# RraB and a nanobody: side chains at a modelled interface

The target was Ribonuclease E inhibitor RraB from Sphingomonadaceae, a protein that restrains the RNA-cutting enzyme RNase E. The chain shown may be one domain of it.

Target (RraB): MVGAAVIDAVADVEIRWQSHVVTLFDENAEVLRGMRDRGVDLDVERTVDFSHIFPTERDAHNFIQACSKAGFAAVKTTVADMDDFDVTVSKAMTPSCVQISETEDLLGKLASRHNGRADGWGFWSN

The starting binder was a nanobody, a single antibody domain that contacts its target mainly through three loops, CDR1 to CDR3. Residues in both chains are numbered sequentially along the sequences shown.

Starting nanobody: DVQLQASGGGSVQAGGSLRLSCVASQNLFSDADMGWYRQVPGSQRERVALIYKDTSDVAGSVEGRFTISRDNAKNSIYLQMNNLKPEDSAVYYCRATKRFRYWGQGTQVTVSS

The two are predicted to dock like this:
């Protein structure tokens, strides 16, 4: 009984871990592969923008302050109809799958602490 | 690479209707966040409509007048704009987000009184 329950718990955790991690990383890898296939030079430094949406201005402001404390220097707010508050965090990097995914995850978790959510990433918009 | 092409803009008198179309070069629509934005020169882009899976919404300023819809077979979303007002004059952009934010080129809508 105890052994069967332990085996189920281990298998369940492994399945969840694999599905979650693979989906996140694989989605960004697919995007970057498509860019490279189209001839985009991903081996040079670019300013990458990470966008986030917040339900209140106070939440967006608190997120901006948290980003500043974490060393992110270029942060801006856009108002896209008074119901949502947008904050974009810009970071210079060579846009590898690892760099994009780690930055997206870090900022997404930070945004979640302030009731926000990630709204995608991109470059050339600057 | 995903490319988005917005079309259907034009000039119309107040009270008229227009239907904007946005076609994606790849099938993104089952799991992409898609929407319409508009921008008047000198202002920030504002969100007008969203669609994600079975959920859609429009901005309060266009509620009851604008409707977003999707046709997965044509890899397209649409913005039906009814009872147009001069205040709706702007360049309209479509956006798709699946990790990366893909923007279409704008299509001009001009509403004359």

## The site

The modelled site combined several surfaces of the target. One helix offered Glu27, Val31 and Met35, with Arg38 at its far end. A neighboring strand carried Asp119, Gly120, Trp121 and Gly122, and an acidic loop ran from Asp81 to Asp84. Much of the site was therefore negatively charged, with a greasy patch beside it.

In the starting design, the binder's Phe100 lay against that patch, while Arg99 formed salt bridges with the target's Glu27 and Glu104. The binder's Arg47, in the framework, paired with Asp84 and Asp86.

Structures and outcomes alike were computed, not measured: each replacement was judged by how a structure prediction model rated the resulting interface. Each variant was compared with the reference, meaning the best design so far.

## CDR3 against the helix and the Trp121 strand

The first variant combined Ala59 to Asn in CDR2 with Phe100 to Thr in CDR3. It was predicted to be severely damaging, and the reference stayed as it was. Phe100 had rested on the target's Val31, Met35, Trp121 and Gly122, and Ala59 on Asp81. With both replaced, the model could not place the binder reliably. Threonine is smaller and more polar than phenylalanine, which probably suited the greasy patch poorly, but the share of Asn59 is unknown.

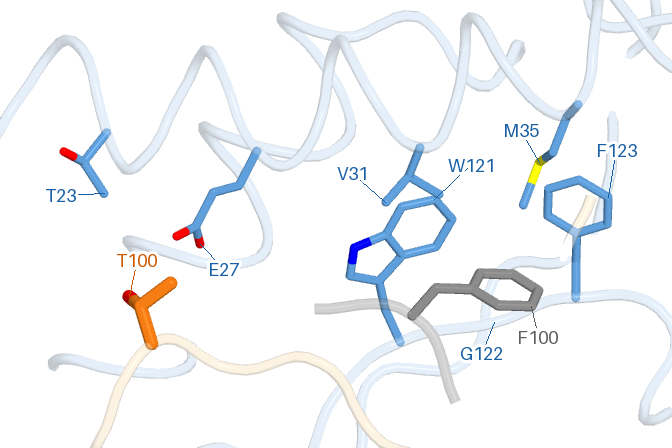
Phe100 to Thr laid onto the earlier design's pose, with the old side chain in gray, the new one in orange and target residues including Val31, Met35 and Trp121 in blue. In every panel, a dashed line is a polar contact in that particular model; the text counts only contacts that most of the models share.

The next variant paired Ala59 to Thr with Arg101 to Gln, again in CDR2 and CDR3. The pair was predicted to be tolerated, with no real change, and was not carried forward. Gln101 kept the hydrogen bond to the target's Ser51 and added one to the backbone of Gly120. Thr59 touched Ala80 and Met82 only lightly, and Arg47 lost its salt bridge with Asp84. Glutamine is also long and polar, which may be why it could stand in for arginine here.

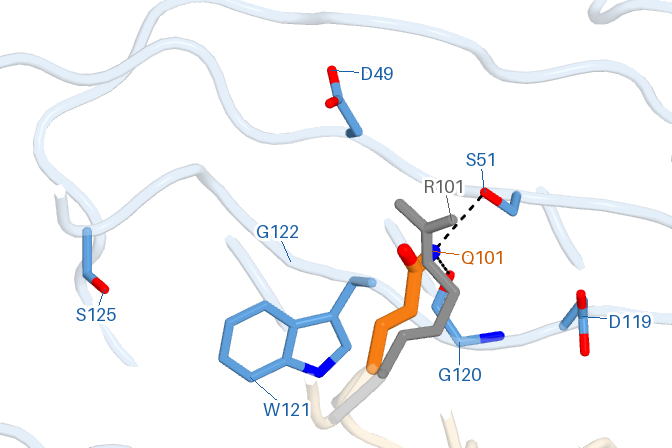
Arg101 to Gln, shown with target residues including Ser51, Gly120 and Trp121.

Lys98 to Val and Phe100 to Val, both in CDR3, were then tried together. This variant was expected to reduce affinity greatly, so the reference was kept. Lys98 had only grazed the target's Val31, whereas Phe100 covered the patch around Met35 and Trp121. No dependable pose came back. Valine is greasy but smaller than phenylalanine and not aromatic, a plausible weakness at position 100, though the two replacements cannot be separated.

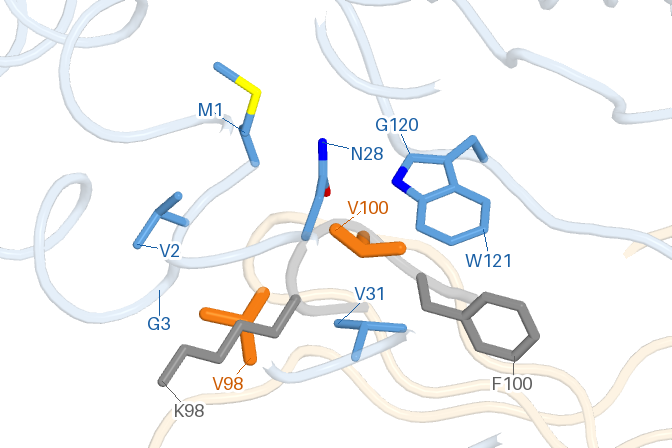
Phe100 to Val and Lys98 to Val, shown with target residues including Val31, Gly120 and Trp121.

Another CDR3 pair followed: Arg99 to Gly with Phe100 to Leu. It was computed to be highly unfavorable and was dropped. Arg99 had held the target's Glu27 and Glu104 through salt bridges, and glycine has no side chain to replace them. Leu100 remained greasy but lacked the aromatic ring. Either loss might have contributed to the uncertain placement that resulted.

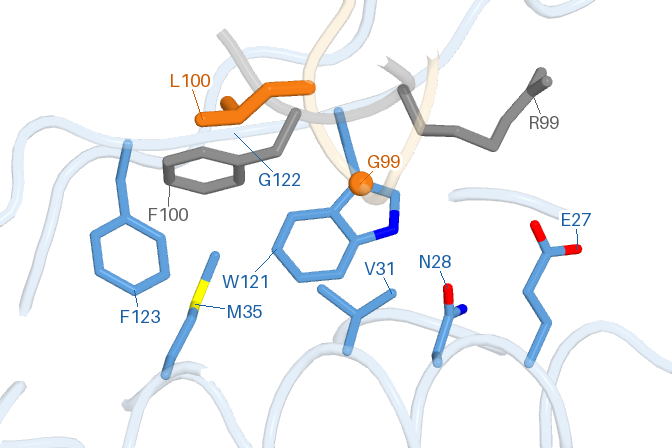
Phe100 to Leu and Arg99 to Gly, shown with target residues including Glu27, Val31, Met35 and Trp121.

Lys98 to Arg was tested alone. It was predicted to be severely damaging, and the reference did not change. Lysine and arginine are both positively charged, and Lys98 had made only slight contact with the target's Val31. The model gave no trustworthy pose for Arg98, and the contacts do not explain so large a loss.

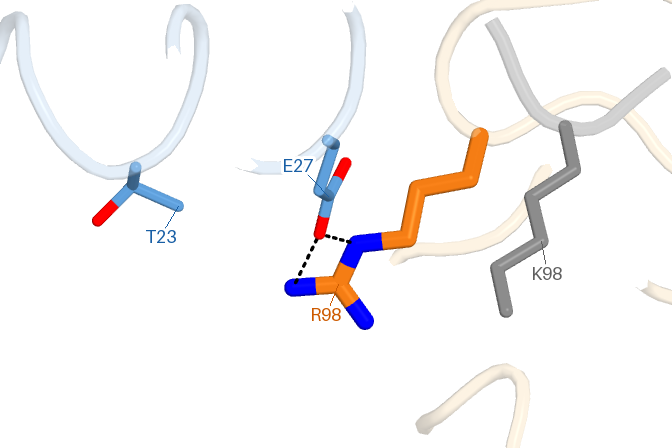
Lys98 to Arg, shown with the target's Thr23 and Glu27.

## CDR2 beside the acidic loop, and its CDR3 neighbors

The next variant carried Met34 to Val in CDR1 and Tyr52 to Arg in CDR2. It was expected to enhance affinity greatly and became the new reference. Neither old side chain had a lasting contact with the target, and Val34 gained none. Arg52, however, formed salt bridges with the target's Asp84 and Asp119, despite lying near the like-charged Arg117. A positive charge among these acids probably helped, although Val34 was not tested separately. Arg47 lost its salt bridge with Asp86, and Arg99 exchanged its salt bridge with Glu27 for one with Asp26.

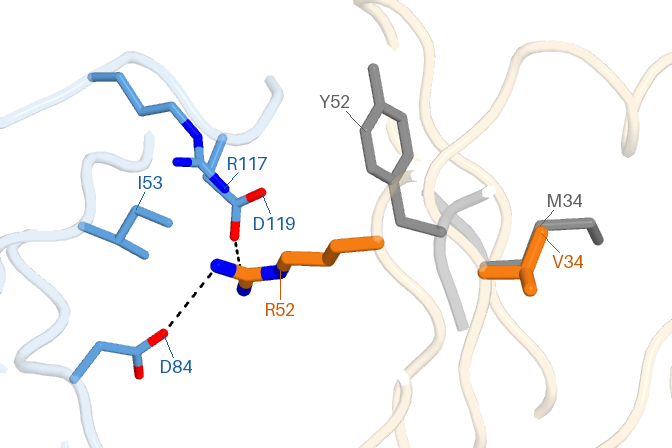
Tyr52 to Arg and Met34 to Val, with the old binder laid onto the new pose and the target's Ile53, Asp84, Arg117 and Asp119 drawn.

On this new reference, Arg99 to Pro was combined with Arg101 to Tyr in CDR3. The combination was predicted to be severely damaging and was rejected. Arg99 had paired with the target's Asp26 and Glu104, and Arg101 with Asp86 and Asp119, while also hydrogen bonding to Ser51. Neither proline nor tyrosine carries a positive charge to restore those salt bridges, a likely handicap. The model did not settle on a pose, so the effects could not be divided.

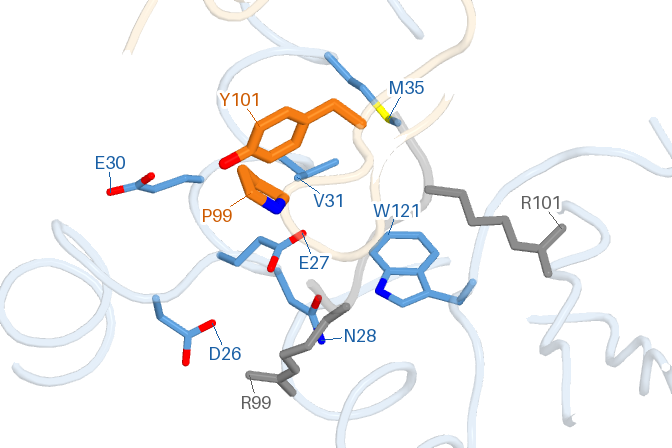
Arg101 to Tyr and Arg99 to Pro laid onto the earlier design's pose, with target residues including Asp26, Glu27 and Trp121.

Asp57 to Tyr changed a single CDR2 residue. It was computed to be highly unfavorable, leaving the reference in place. Asp57 had leaned on the target's Met82 while sitting close to Asp83, a neighbor of the same charge. Tyrosine removed that clash of charges, yet the binder could no longer be placed with confidence. Its bulk may have been hard to accommodate, but the old contacts cannot confirm this.

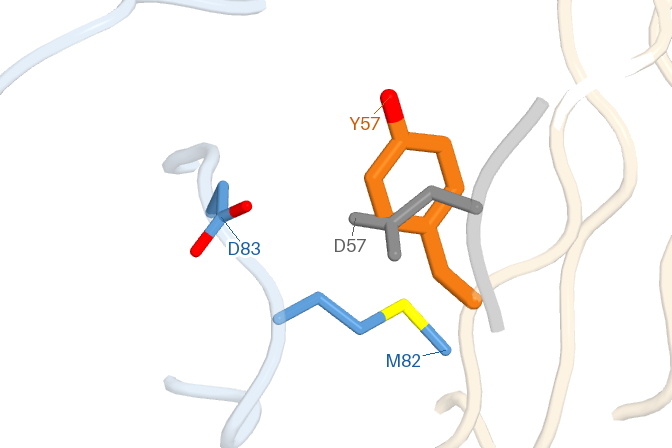
Asp57 to Tyr, shown with the target's Met82 and Asp83.

Asp57 to Thr was then joined by Lys98 to Arg in CDR3. Together they were predicted to be advantageous, a plain gain, and both entered the reference. Thr57 touched the target's Met82 only lightly but no longer set a negative charge beside Asp83. Arg98 formed a salt bridge with Glu27, where Lys98 had made little contact. Both changes suited an acidic surface, a reasonable inference for the pair. Arg101, meanwhile, lost its salt bridges with Asp86 and Asp119.

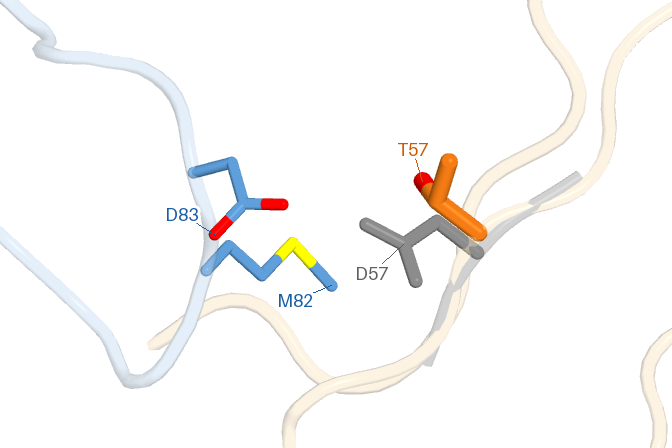
Asp57 to Thr, shown with the target's Met82 and Asp83.

Val58 to Glu in CDR2 and Arg95 to Trp in CDR3 made up the next variant. It was expected to hurt, and the reference was retained. Val58 had brushed the target's Asp81 and Met82, and Arg95 had formed a salt bridge with Asp119; neither new side chain kept a lasting contact. Arg47 took up a salt bridge with Asp119, but the binder's Gly60 lost backbone hydrogen bonds with Asp81. Adding a negative charge near the acidic loop may have contributed, though Trp95 could equally be involved.

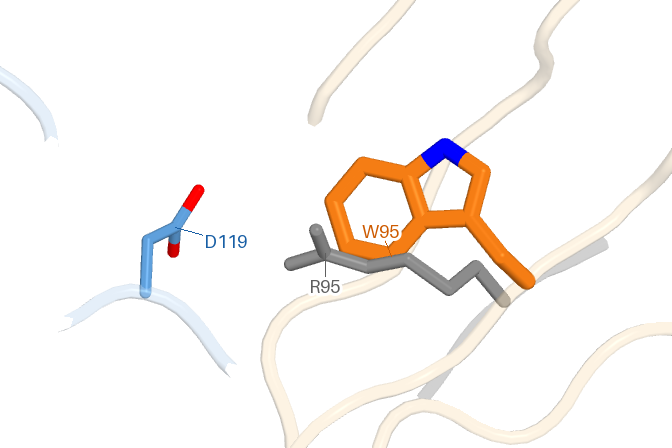
Arg95 to Trp, shown with the target's Asp119.

Leu50 to Arg in CDR2 was tried with Arg101 to Ile in CDR3. The result was predicted to be severely damaging, so neither replacement was kept. Arg50 stayed against the target's Met82 and gained salt bridges with Asp83 and Asp84. Ile101 still lay against Gly120 and Trp121 but lost the hydrogen bond to Ser51, as expected for a nonpolar side chain. Arg52 also lost its salt bridge with Asp119. Added charge at position 50 evidently did not rescue the combination.

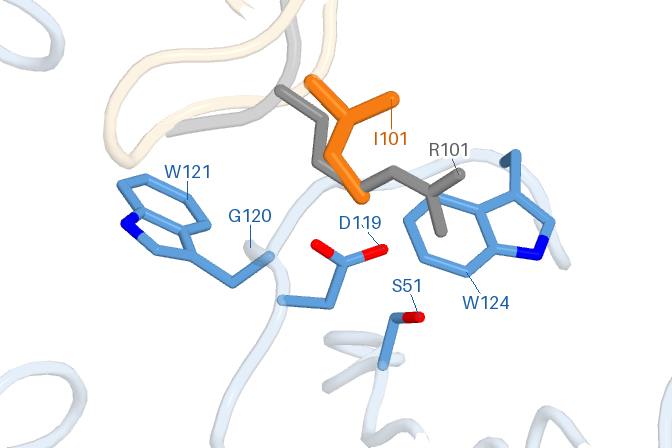
Arg101 to Ile, shown with target residues including Ser51, Asp119, Trp121 and Trp124.

## The CDR3 tip and its supporting residues

Thr97 to Val altered one CDR3 residue. It was predicted to be tolerated, essentially without effect, and the reference stayed unchanged. Both side chains made only slight contact with the target's Asp119 and Gly120. The polar group lost from threonine therefore probably mattered little. Arg101 gained a hydrogen bond to the backbone of Gly120, without a clear overall benefit.

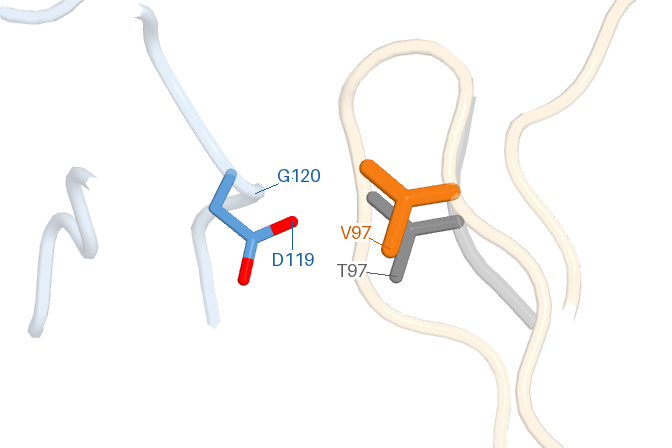
Thr97 to Val, shown with the target's Asp119 and Gly120.

Arg52 to Asn in CDR2 and Tyr102 to Asp in CDR3 were introduced together. They were expected to reduce affinity greatly and were not retained. Arg52 had paired with the target's Asp84 and Asp119, while Tyr102 had bonded to Glu27 and rested on Val31. Asparagine is uncharged, and Asp102 would bring a negative charge towards Glu27. Both looked poorly matched to the site, but no reliable pose showed which mattered more.

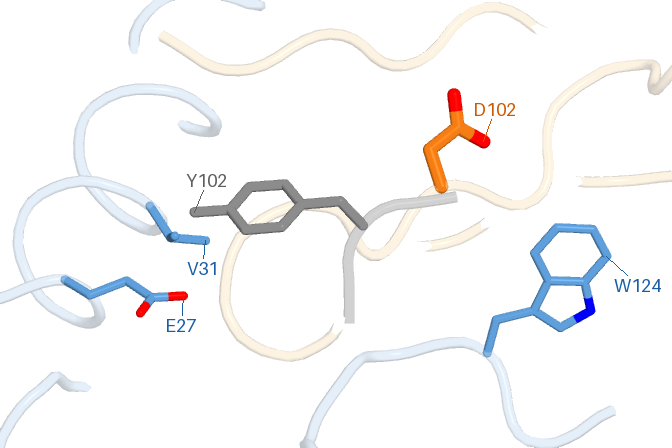
Tyr102 to Asp laid onto the earlier design's pose, with the target's Glu27, Val31 and Trp124 drawn.

Phe100 to Ile then tested the CDR3 aromatic by itself. It was computed to be highly unfavorable, and Phe100 remained in the reference. The phenylalanine had covered the target's Val31, Met35, Trp121 and Gly122, with its backbone bonded to Glu27. Isoleucine is greasy but not aromatic, and the model found no firm placement for it. Greasiness alone thus appeared insufficient.

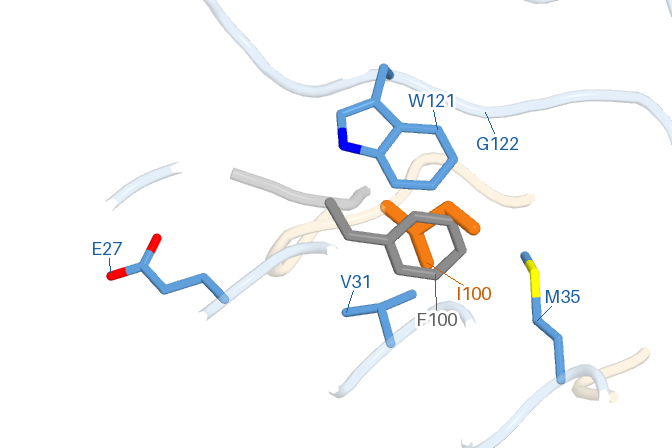
Phe100 to Ile, shown with target residues including Val31, Met35 and Trp121.

At the same position, Phe100 to Glu was also tested alone. It, too, was predicted to be severely damaging and was discarded. The aromatic ring over Val31, Met35 and Trp121 gave way to a charged side chain, and confidence in the pose disappeared. A negative charge was probably unwelcome both on the greasy patch and near the target's Glu27.

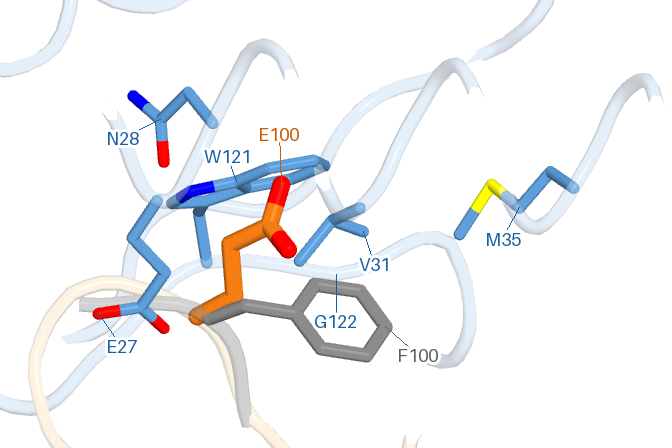
Phe100 to Glu laid onto the earlier design's pose, with target residues including Glu27, Val31, Met35 and Trp121.

Ala59 to Leu in CDR2 was combined with Arg99 to His in CDR3. The pair was expected to hurt badly, so the reference stood. Ala59 had rested on the target's Asp81; Arg99 had formed a salt bridge with Glu104 and a hydrogen bond to Ser101. Histidine is shorter and less reliably charged than arginine, which could have weakened the hold on Glu104. Leu59 was not isolated, and no dependable pose was available to settle the matter.

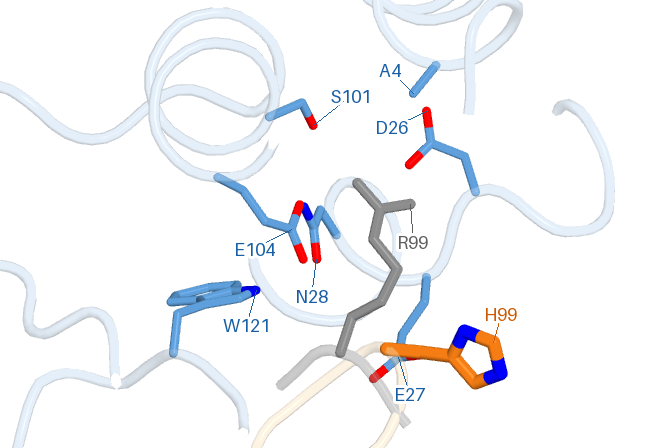
Arg99 to His laid onto the earlier design's pose, with target residues including Asp26, Ser101, Glu104 and Trp121.

Arg95 to Ile replaced a single CDR3 residue. It was predicted to be advantageous, a plain improvement, and became the new reference. Ile95 made no lasting contact with the target, so Arg95's salt bridge with Asp119 was lost. Arg101 instead gained a salt bridge with Asp119 and a hydrogen bond to its backbone, while giving up contact with Gly120 and Trp121. Removing one positive charge may have left Asp119 freer to pair with Arg101.

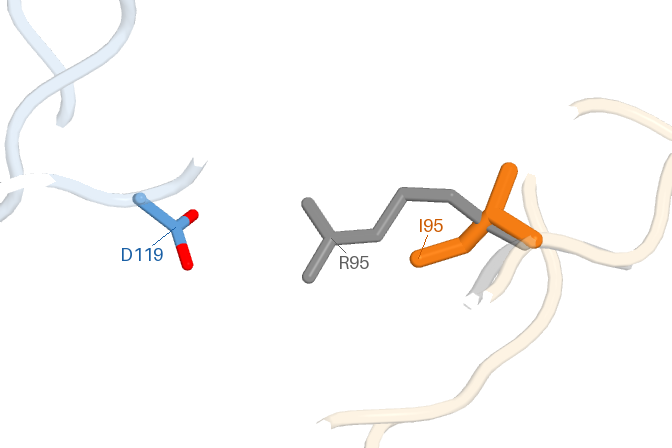
Arg95 to Ile, shown with the target's Asp119.

## The resulting design

The best design overall combined Met34 to Val, Tyr52 to Arg, Asp57 to Thr, Arg95 to Ile and Lys98 to Arg. It was predicted to be far better than the starting nanobody, with a confidently modelled interface. Whether it binds in reality is unknown.

Final nanobody: DVQLQASGGGSVQAGGSLRLSCVASQNLFSDADVGWYRQVPGSQRERVALIRKDTSTVAGSVEGRFTISRDNAKNSIYLQMNNLKPEDSAVYYCIATRRFRYWGQGTQVTVSS

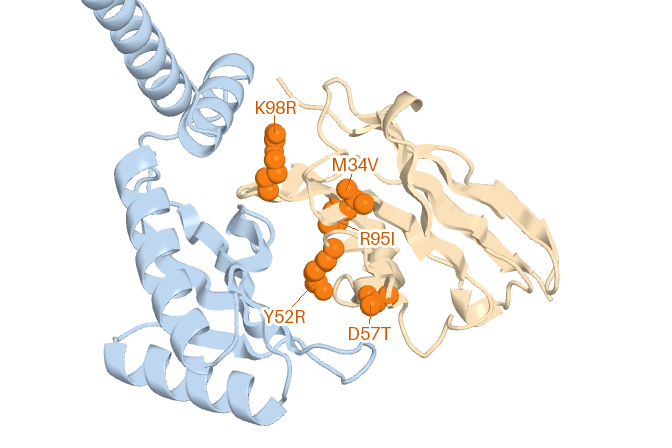
The whole final complex, with the target in pale blue, the binder in pale orange and the side chains that differ from the start as orange spheres.

## What this target wants from a binder

The predictions favored an aromatic side chain at position 100, against the target's Val31, Met35 and Trp121. Isoleucine and glutamate each failed there alone, and threonine, valine and leucine failed in combinations. Keeping Phe100 was the best-supported lesson.

Around that center, they favored well-placed positive charge. Arg99 served the target's Asp26 and Glu104, and every variant that replaced it did badly, though always alongside another replacement. Arg52 suited Asp84 and Asp119. Arg98 could reach Glu27, but it failed alone in the starting design and succeeded only later, beside Thr57 and with Arg52 already present. Its value therefore seemed to depend on context.

More charge was not always better. Arg95 was better replaced by isoleucine, and Arg50 did not save its variant. At position 101, a long polar side chain able to reach Ser51 looked suitable: glutamine was tolerated in its pair, while tyrosine and isoleucine appeared in failed ones.

Near Asp83, small, uncharged Thr57 was part of a successful pair, whereas Tyr57 failed alone. The predictions advised against bulk there, and gave more tentative warnings against new negative charge near the acidic loop or Glu27.